Interviewer: The target is a cupin domain-containing protein from Enterobacterales, with this sequence: MWQDPETGYLRRHVSPGEMPVDLVSVELPANTAVPMPAISYVSRRQLIWVIEGTLTFEAGTSTYEMAAGDCLELGDPADCVFRNKTTQGCRYAVIVLRPA
The binder is a minibinder of 74 residues, and the first working design reads: MITRIIVEVNGRRYLVELEGERLFTPDEVREARSKLEILLRQLAGSSKRKRLAWMRRFLAQTFPAFAPSVRSLN

Structure prediction before any mutation:
Amino acid sequence: MWQDPETGYLRRHVSPGEMPVDLVSVELPANTAVPMPAISYVSRRQLIWVIEGTLTFEAGTSTYEMAAGDCLELGDPADCVFRNKTTQGCRYAVIVLRPA
Amino acid sequence: MITRIIVEVNGRRYLVELEGERLFTPDEVREARSKLEILLRQLAGSSKRKRLAWMRRFLAQTFPAFAPSVRSLN
């Protein structure tokens, strides 16, 4: 489990062992934005799946408003922001595929 | 178990620690070092606080089975 000290963003790795897949549970506090550098996505295919609350995902010049149940596959690496514009917490999963 | 990597870019040295249930493989060390060097060059004009924060976020996102910590050595 890891918490970003600047934002309170909380991340828990939840997948077992040896498959080349990481399943990550994220709790993004109310009224919080977490910028992430593009290099984080190079050579890593990823999905975002919103479980509870609302996530505004900004990637390059695109903005995606995601509600509970929505899933997005990340495209080409871009600087991005994970944003919770609401007064309630947001919980989502990140699925990361590691290169074989 | 803690993997420790020293990264140096433009005369600035950093200690990176990755805590997890295993050590990084040599390939993982190479990937982390290479991408951190790219990131740190992109952030050369930024504050130390921003550089450390972005390093932590990059590591946490890319190697999510590990908890990163980073600090400046100079």

Designer: The structures and the changes in binding discussed here are all computed predictions; nothing has been measured.

Interviewer: The first candidate is E31D/P64F/F66M: one swap in helix 1, two in the loop after helix 2. How does it fare?

Designer: It is expected to be a far weaker binder, so the working design stays. There, the binder's E31 forms a salt bridge with the target's R44, P64 rests against H13, D22 and V24, and F66 has no lasting contact. The candidate's model gives no dependable placement, so no new contacts can be read. Phenylalanine is much bulkier than proline and may not fit at 64, but three swaps came together.

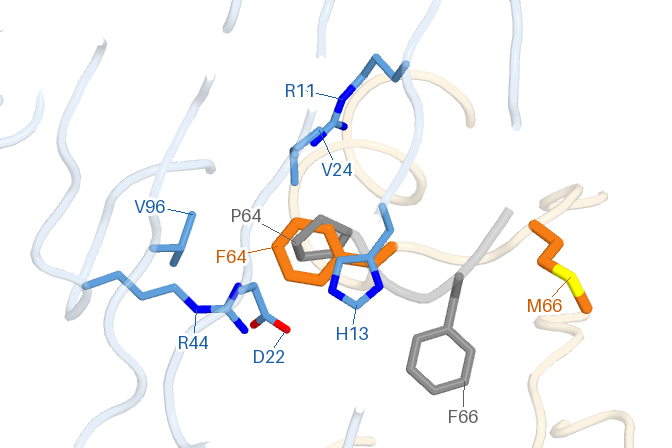
Close-up of P64F and F66M, with old side chains gray, new ones orange and target residues, including H13, D22 and V24, blue. Dashes in these pictures mark polar contacts in a single prediction; some don't hold up in repeat predictions, and the text doesn't count them.

Interviewer: Next, T62Q/P64E, at the end of helix 2 and in the loop after it?

Designer: Affinity is expected to drop sharply, and the working design is kept. The binder's T62 holds the target's S40 backbone through its side chain and R44 through its own backbone, while P64 covers H13, D22 and V24. Again the new arrangement is unreliable. One plausible problem is charge: E64 would put a negative group near the target's D22.

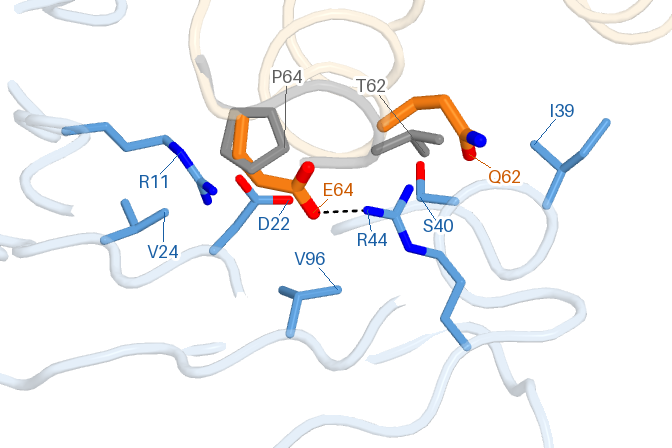
Close-up of T62Q and P64E, with target residues D22, V24, S40 and R44 among those drawn.

Interviewer: What about A60L/Q61R/F66T, with two neighbors in helix 2 and one loop position?

Designer: This is another much weaker binder by prediction, and it is not carried forward. Before the swaps, the binder's A60 touches the target's W2 and bonds to R11 through its backbone; Q61 lies over S40 and Y41 and hydrogen-bonds to Q46. F66 makes no stable contact. The new pose can't be trusted, though R61 would bring positive charge toward the target's R11, which may repel it.

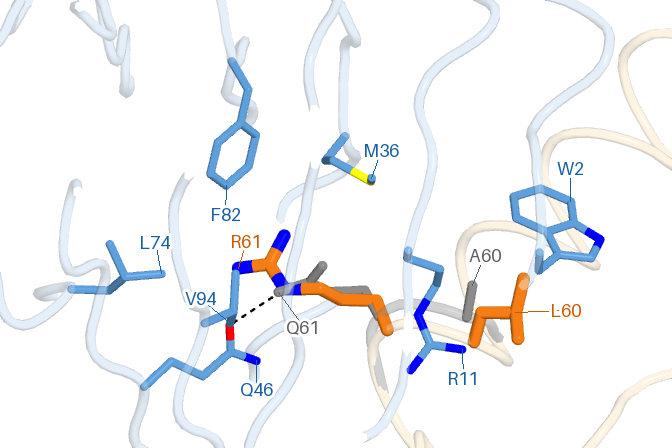
Close-up of A60L and Q61R, with target residues W2, R11, M36 and Q46 among those drawn.

Interviewer: The same helix 2 pair, now as A60G/Q61N?

Designer: Predicted affinity is about level, so the working design remains. G60 loses the contact with the target's W2 and keeps only a marginal one with R11. N61 still covers S40 and Y41 but gives up the hydrogen bond to Q46, and the binder's R57 loses its salt bridge with E6. Both new residues are small, so they probably create no clash; why the losses cost so little isn't clear from the contacts.

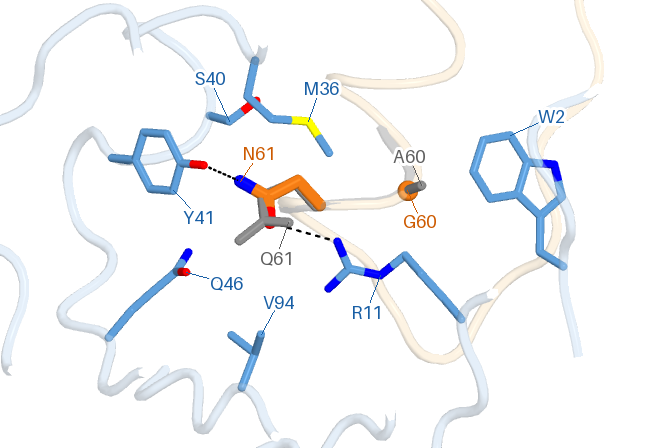
Close-up of A60G and Q61N beside target residues W2, R11, S40, Y41 and Q46.

Interviewer: And W54Y/R56L, both in helix 2?

Designer: It is expected to be a stronger binder, and both swaps are carried forward. Y54 keeps W54's contacts with the target's P35 and P37. R56 lay against W2; L56 does too, and adds P5. The binder's R57 also gains V34. Leucine's greasy side chain plausibly suits W2 and P5, but the two swaps can't be separated.

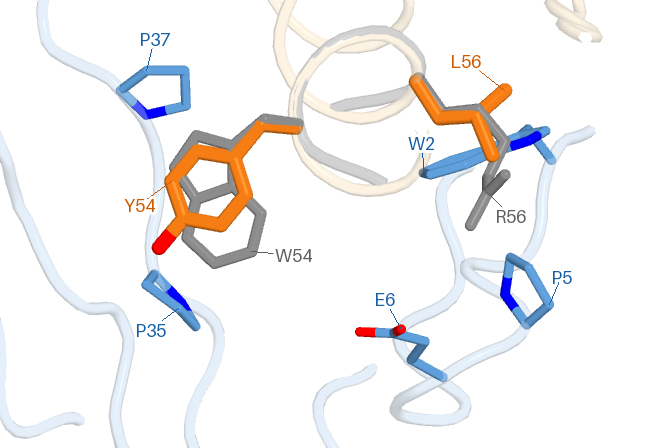
Close-up of W54Y and R56L beside target residues W2, P5, P35 and P37.

Interviewer: With those in place, what does R57L/A65S do, in helix 2 and the following loop?

Designer: It is expected to reduce affinity by a large margin, so the working design holds. The binder's R57 forms salt bridges with the target's D4 and E6, hydrogen-bonds to the P35 backbone and lies along V34, P35 and M36. A65 touches H13. The replacement contacts are too uncertain to read, but leucine has no charge to offer those two acids, a likely cost.

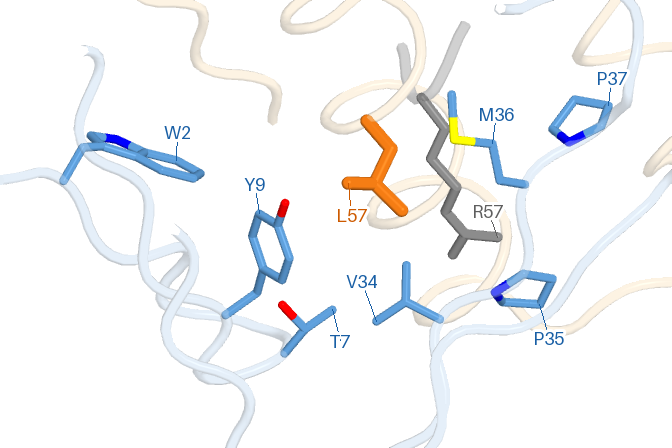
Close-up of R57L, with target residues W2, V34, P35 and M36 among those drawn.

Interviewer: Then L56F/Q61F/P68D, two in helix 2 and one in strand 3?

Designer: This candidate is expected to be a weaker binder, and it is dropped. F56 keeps the target's W2 but loses P5. F61 reaches M36, S40, Q46 and F82, giving up Q61's hydrogen bonds to R11 and Q46. D68 loses P68's contact with W2, and the binder's R57 comes away from V34 and P35. Perhaps the new greasy contacts don't repay the lost polar ones.

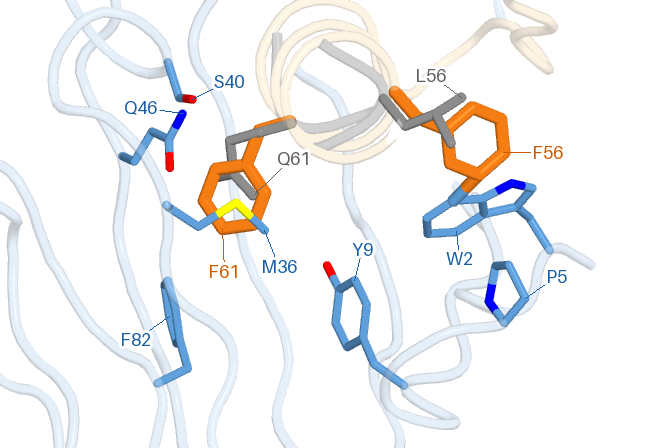
Close-up of L56F and Q61F beside target residues W2, P5, M36, Q46 and F82.

Interviewer: How about Y54L/A60D, both in helix 2?

Designer: Much weaker, according to the prediction, so neither swap is kept. L54 has only slight contact with the target's P35 and P37, where Y54 sat firmly. D60 still meets W2 and gains a salt bridge with R11, as opposite charges should. Losing tyrosine's broad ring may outweigh that gain, though the pair was tried only together.

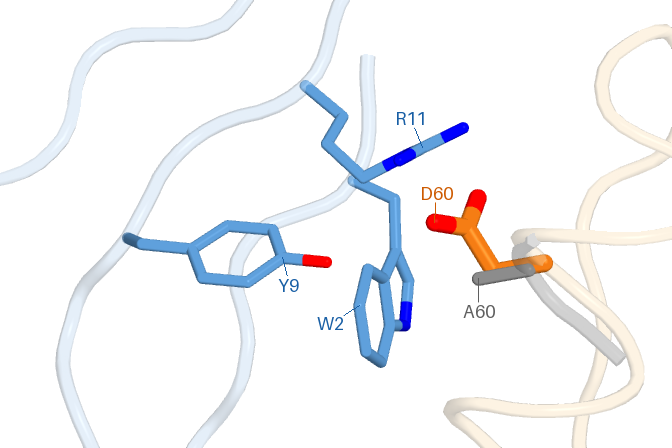
Close-up of A60D beside target residues W2, Y9 and R11.

Interviewer: I38Q/P68S, in helix 1 and strand 3?

Designer: A large loss of affinity is expected, and the working design is unchanged. The binder's I38 rests on the target's I39, and P68 on W2. Neither replacement has a trustworthy position. Glutamine is polar where isoleucine met another isoleucine, which may be part of the trouble.

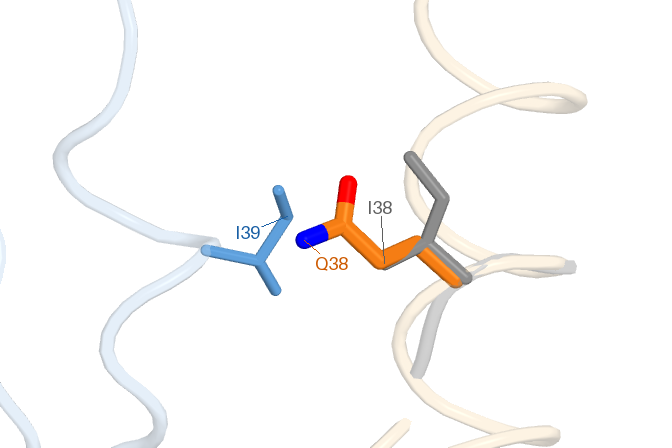
Close-up of I38Q beside target residue I39.

Interviewer: L56F/F58W, two swaps in helix 2?

Designer: It too is expected to be a far weaker binder, and it goes no further. L56 covers the target's W2 and P5, and F58 covers I39 and S40, but the modelled candidate doesn't settle into a reliable pose. Both new side chains are larger, so crowding is a reasonable guess, not something the contacts prove.

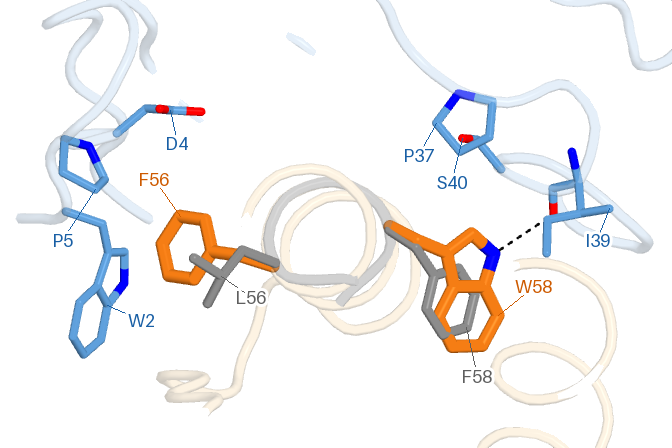
Close-up of L56F and F58W, with target residues W2, P5, I39 and S40 among those drawn.

Interviewer: R57Q/F63Y, in helix 2 and the next loop?

Designer: Affinity is expected to fall heavily, so the binder's R57 and F63 stay. Q57 keeps a hydrogen bond to the target's D4 and contact with P35, but both salt bridges are gone. Y63 has the same faint contact with R44 as F63. Elsewhere Q61 gains P35 and M36, and A67 gains W2, while E31 loses R44 and K35 loses V42. Glutamine is polar but uncharged, so it probably answers D4 and E6 less well.

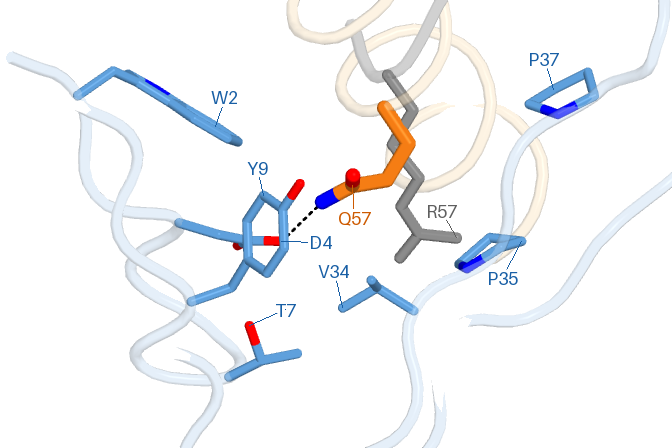
Close-up of R57Q, with target residues W2, D4, V34 and P35 among those drawn.

Interviewer: L36G/L56R/Q61N, one swap in helix 1 and two in helix 2?

Designer: This one is expected to enhance affinity, and all three swaps join the working design. G36, like L36, has no lasting target contact. R56 keeps the target's W2 and P5 and adds a salt bridge with D4, a natural match of charges. N61 holds R11, the S40 backbone and Y41, without Q61's bond to Q46. The binder's P68 also gains a backbone bond to W2, though F58 loses S40 and P64 loses H13. No single swap can claim the gain.

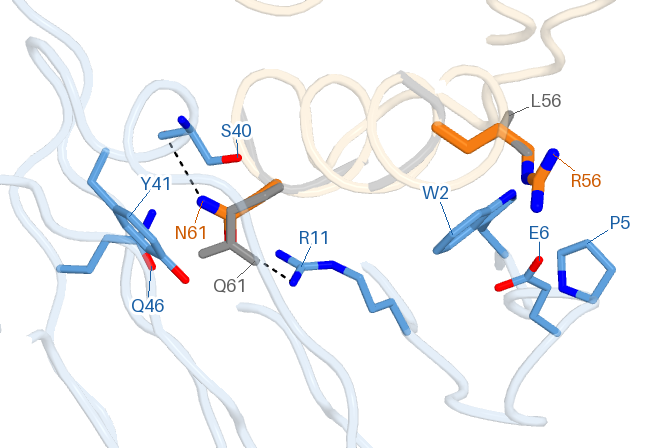
Close-up of L56R and Q61N, with target residues W2, P5, R11, S40 and Y41 among those drawn.

Interviewer: Next comes E31K/R56Q, in helices 1 and 2.

Designer: It is expected to be a weaker binder, so it is set aside. K31 loses the salt bridge with the target's R44; two positive charges would tend to repel. Q56 keeps W2 but loses P5 and the salt bridge with D4. The binder's K35 also lets go of V42, while N61 gains a backbone bond to R44.

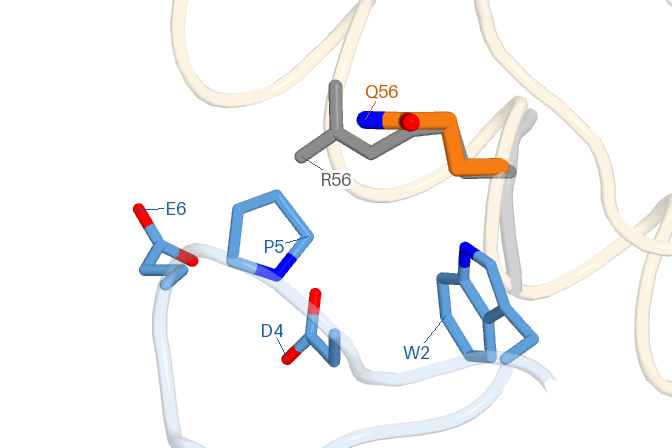
Close-up of R56Q beside target residues W2, D4, P5 and E6.

Interviewer: R57L again, now with P68Y in strand 3?

Designer: By prediction it binds far more weakly, and the working design stands. This time the contacts are readable: L57 lies against the target's V34, P35 and M36 but has neither the salt bridges with D4 and E6 nor the hydrogen bond to the P35 backbone. Y68 still touches W2 without P68's backbone bond. Greasy contact alone seems a poor substitute for arginine's charge.

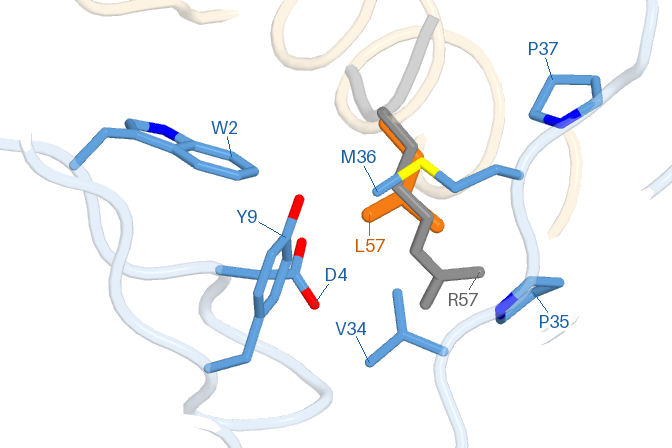
Close-up of R57L, with target residues D4, V34, P35 and M36 among those drawn.

Interviewer: K35S/N61E, in helices 1 and 2?

Designer: Expect much lower affinity here; the binder's K35 and N61 remain. S35 keeps the target's I39 but loses V42, perhaps because serine is so much shorter. E61 gains a salt bridge with R11 yet loses Y41 and the bond to the S40 backbone. T62 loses its own bond to that backbone, and R57 loses V34.

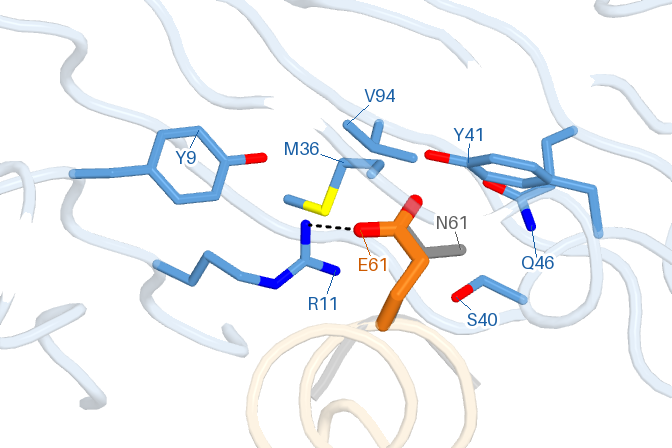
Close-up of N61E, with target residues R11, S40, Y41 and Q46 among those drawn.

Interviewer: E31W/P64K, in helix 1 and the loop after helix 2?

Designer: A far weaker binder is expected, so nothing changes. E31 pairs with the target's R44, and P64 covers D22 and V24. The new pose is too uncertain to interpret. Tryptophan can't supply the negative charge that R44 meets in E31, which may matter.

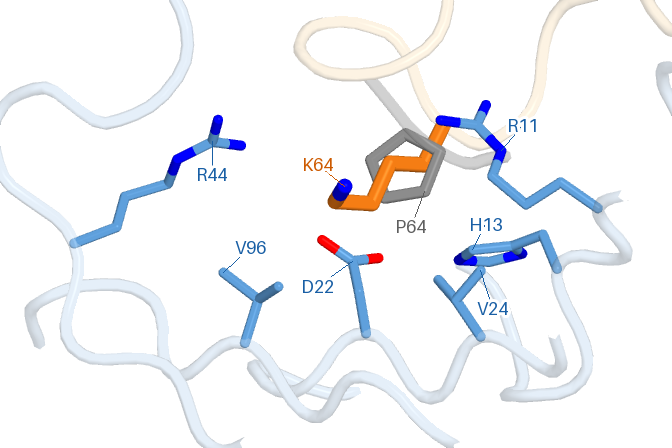
Close-up of P64K, with target residues H13, D22, V24 and R44 among those drawn.

Interviewer: A44K/A53R, in the loop between the helices and in helix 2?

Designer: The pair is expected to reduce affinity, and it is not adopted. K44, like A44, makes no lasting contact. R53 forms a salt bridge with the target's E6, where A53 had only a faint touch. But the binder's R49 loses contact with E6, Y54 with P35 and R56 with W2. The large new side chain may disturb its neighbors.

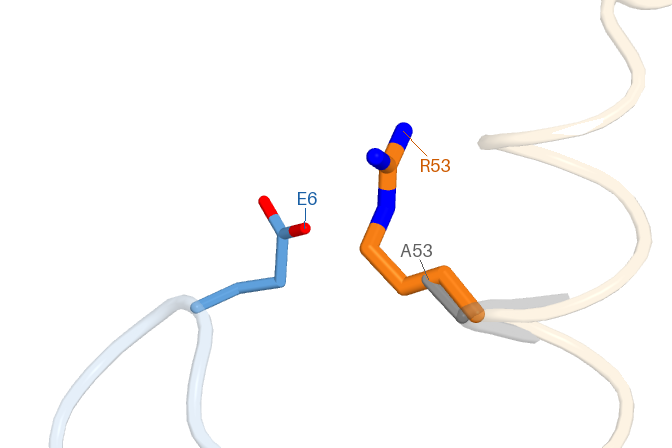
Close-up of A53R beside target residue E6.

Interviewer: N61P/S69A, in helix 2 and strand 3?

Designer: It is expected to be a stronger binder, and both swaps are carried forward. P61 covers the target's M36, S40 and Y41 and bonds to Q46 through its backbone, replacing N61's bonds to R11 and the S40 backbone. Position 69 has no lasting contact either way. The binder's F58 gains a backbone bond to S40 and K35 one to the I39 backbone, while R57 loses V34. Proline's compact, greasy side chain plausibly suits M36.

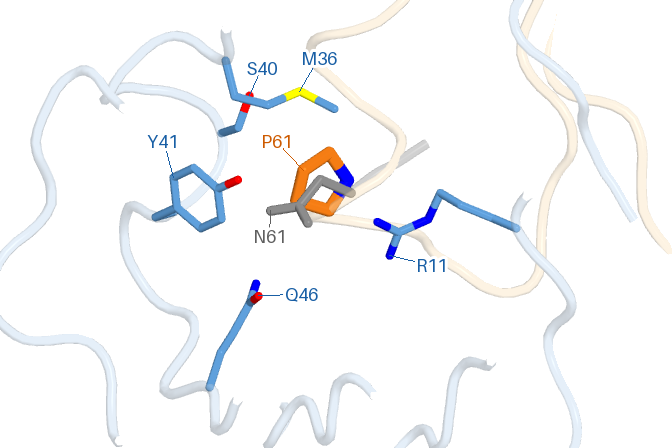
Close-up of N61P beside target residues R11, M36, S40, Y41 and Q46.

Interviewer: And L39Y/P61D/A65Y, spread over helix 1, helix 2 and the loop?

Designer: This is expected to be a far weaker binder, so the working design is retained. Its L39 touches the target's P37, P61 covers M36, S40 and Y41, and A65 meets H13. None of the replacements can be placed with confidence. Aspartate would put a charge where proline met M36, a possible penalty, but the three swaps can't be told apart.

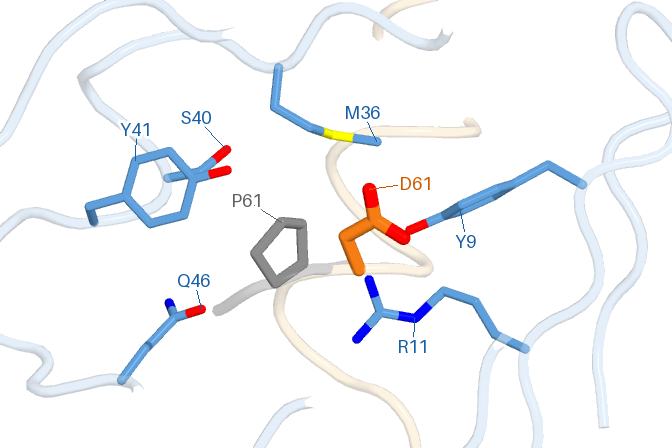
Close-up of P61D, with target residues R11, M36, S40, Y41 and Q46 among those drawn.

Interviewer: Which design ends up best?

Designer: The one carrying W54Y, L36G, N61P and S69A, with arginine back at 56. It is predicted to bind far more strongly than the start, and its sequence is: MITRIIVEVNGRRYLVELEGERLFTPDEVREARSKGEILLRQLAGSSKRKRLAYMRRFLAPTFPAFAPAVRSLN

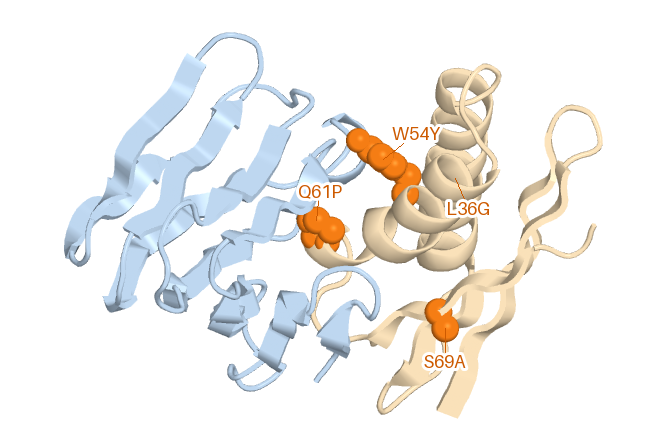
The whole final complex, target pale blue and binder pale orange, with side chains that differ from the start as orange spheres.

Interviewer: What does this target want from a binder?

Designer: The predictions favor positive charge facing the target's D4 and E6. R57 is the clearest case: leucine, twice, and glutamine all appear in far weaker candidates, each with a partner swap. At 56, arginine reaches D4 while covering W2; leucine also served, but phenylalanine and glutamine came with losses. Extra charge isn't automatically useful, as A53R shows.

Helix 1 calls for a negative residue at 31 to meet R44, a long lysine at 35 and a greasy isoleucine at 38. At 54, an aromatic ring against P35 and P37 looks better than leucine.

Position 61 favors a compact proline over M36, S40 and Y41; asparagine is tolerable, while every charged residue tried there came with a large predicted loss. Keep 60 small, and keep proline at 64 and 68, since every replacement tried there sat in a weaker candidate. Most of these swaps were tested in company, so they are leanings, not isolated effects.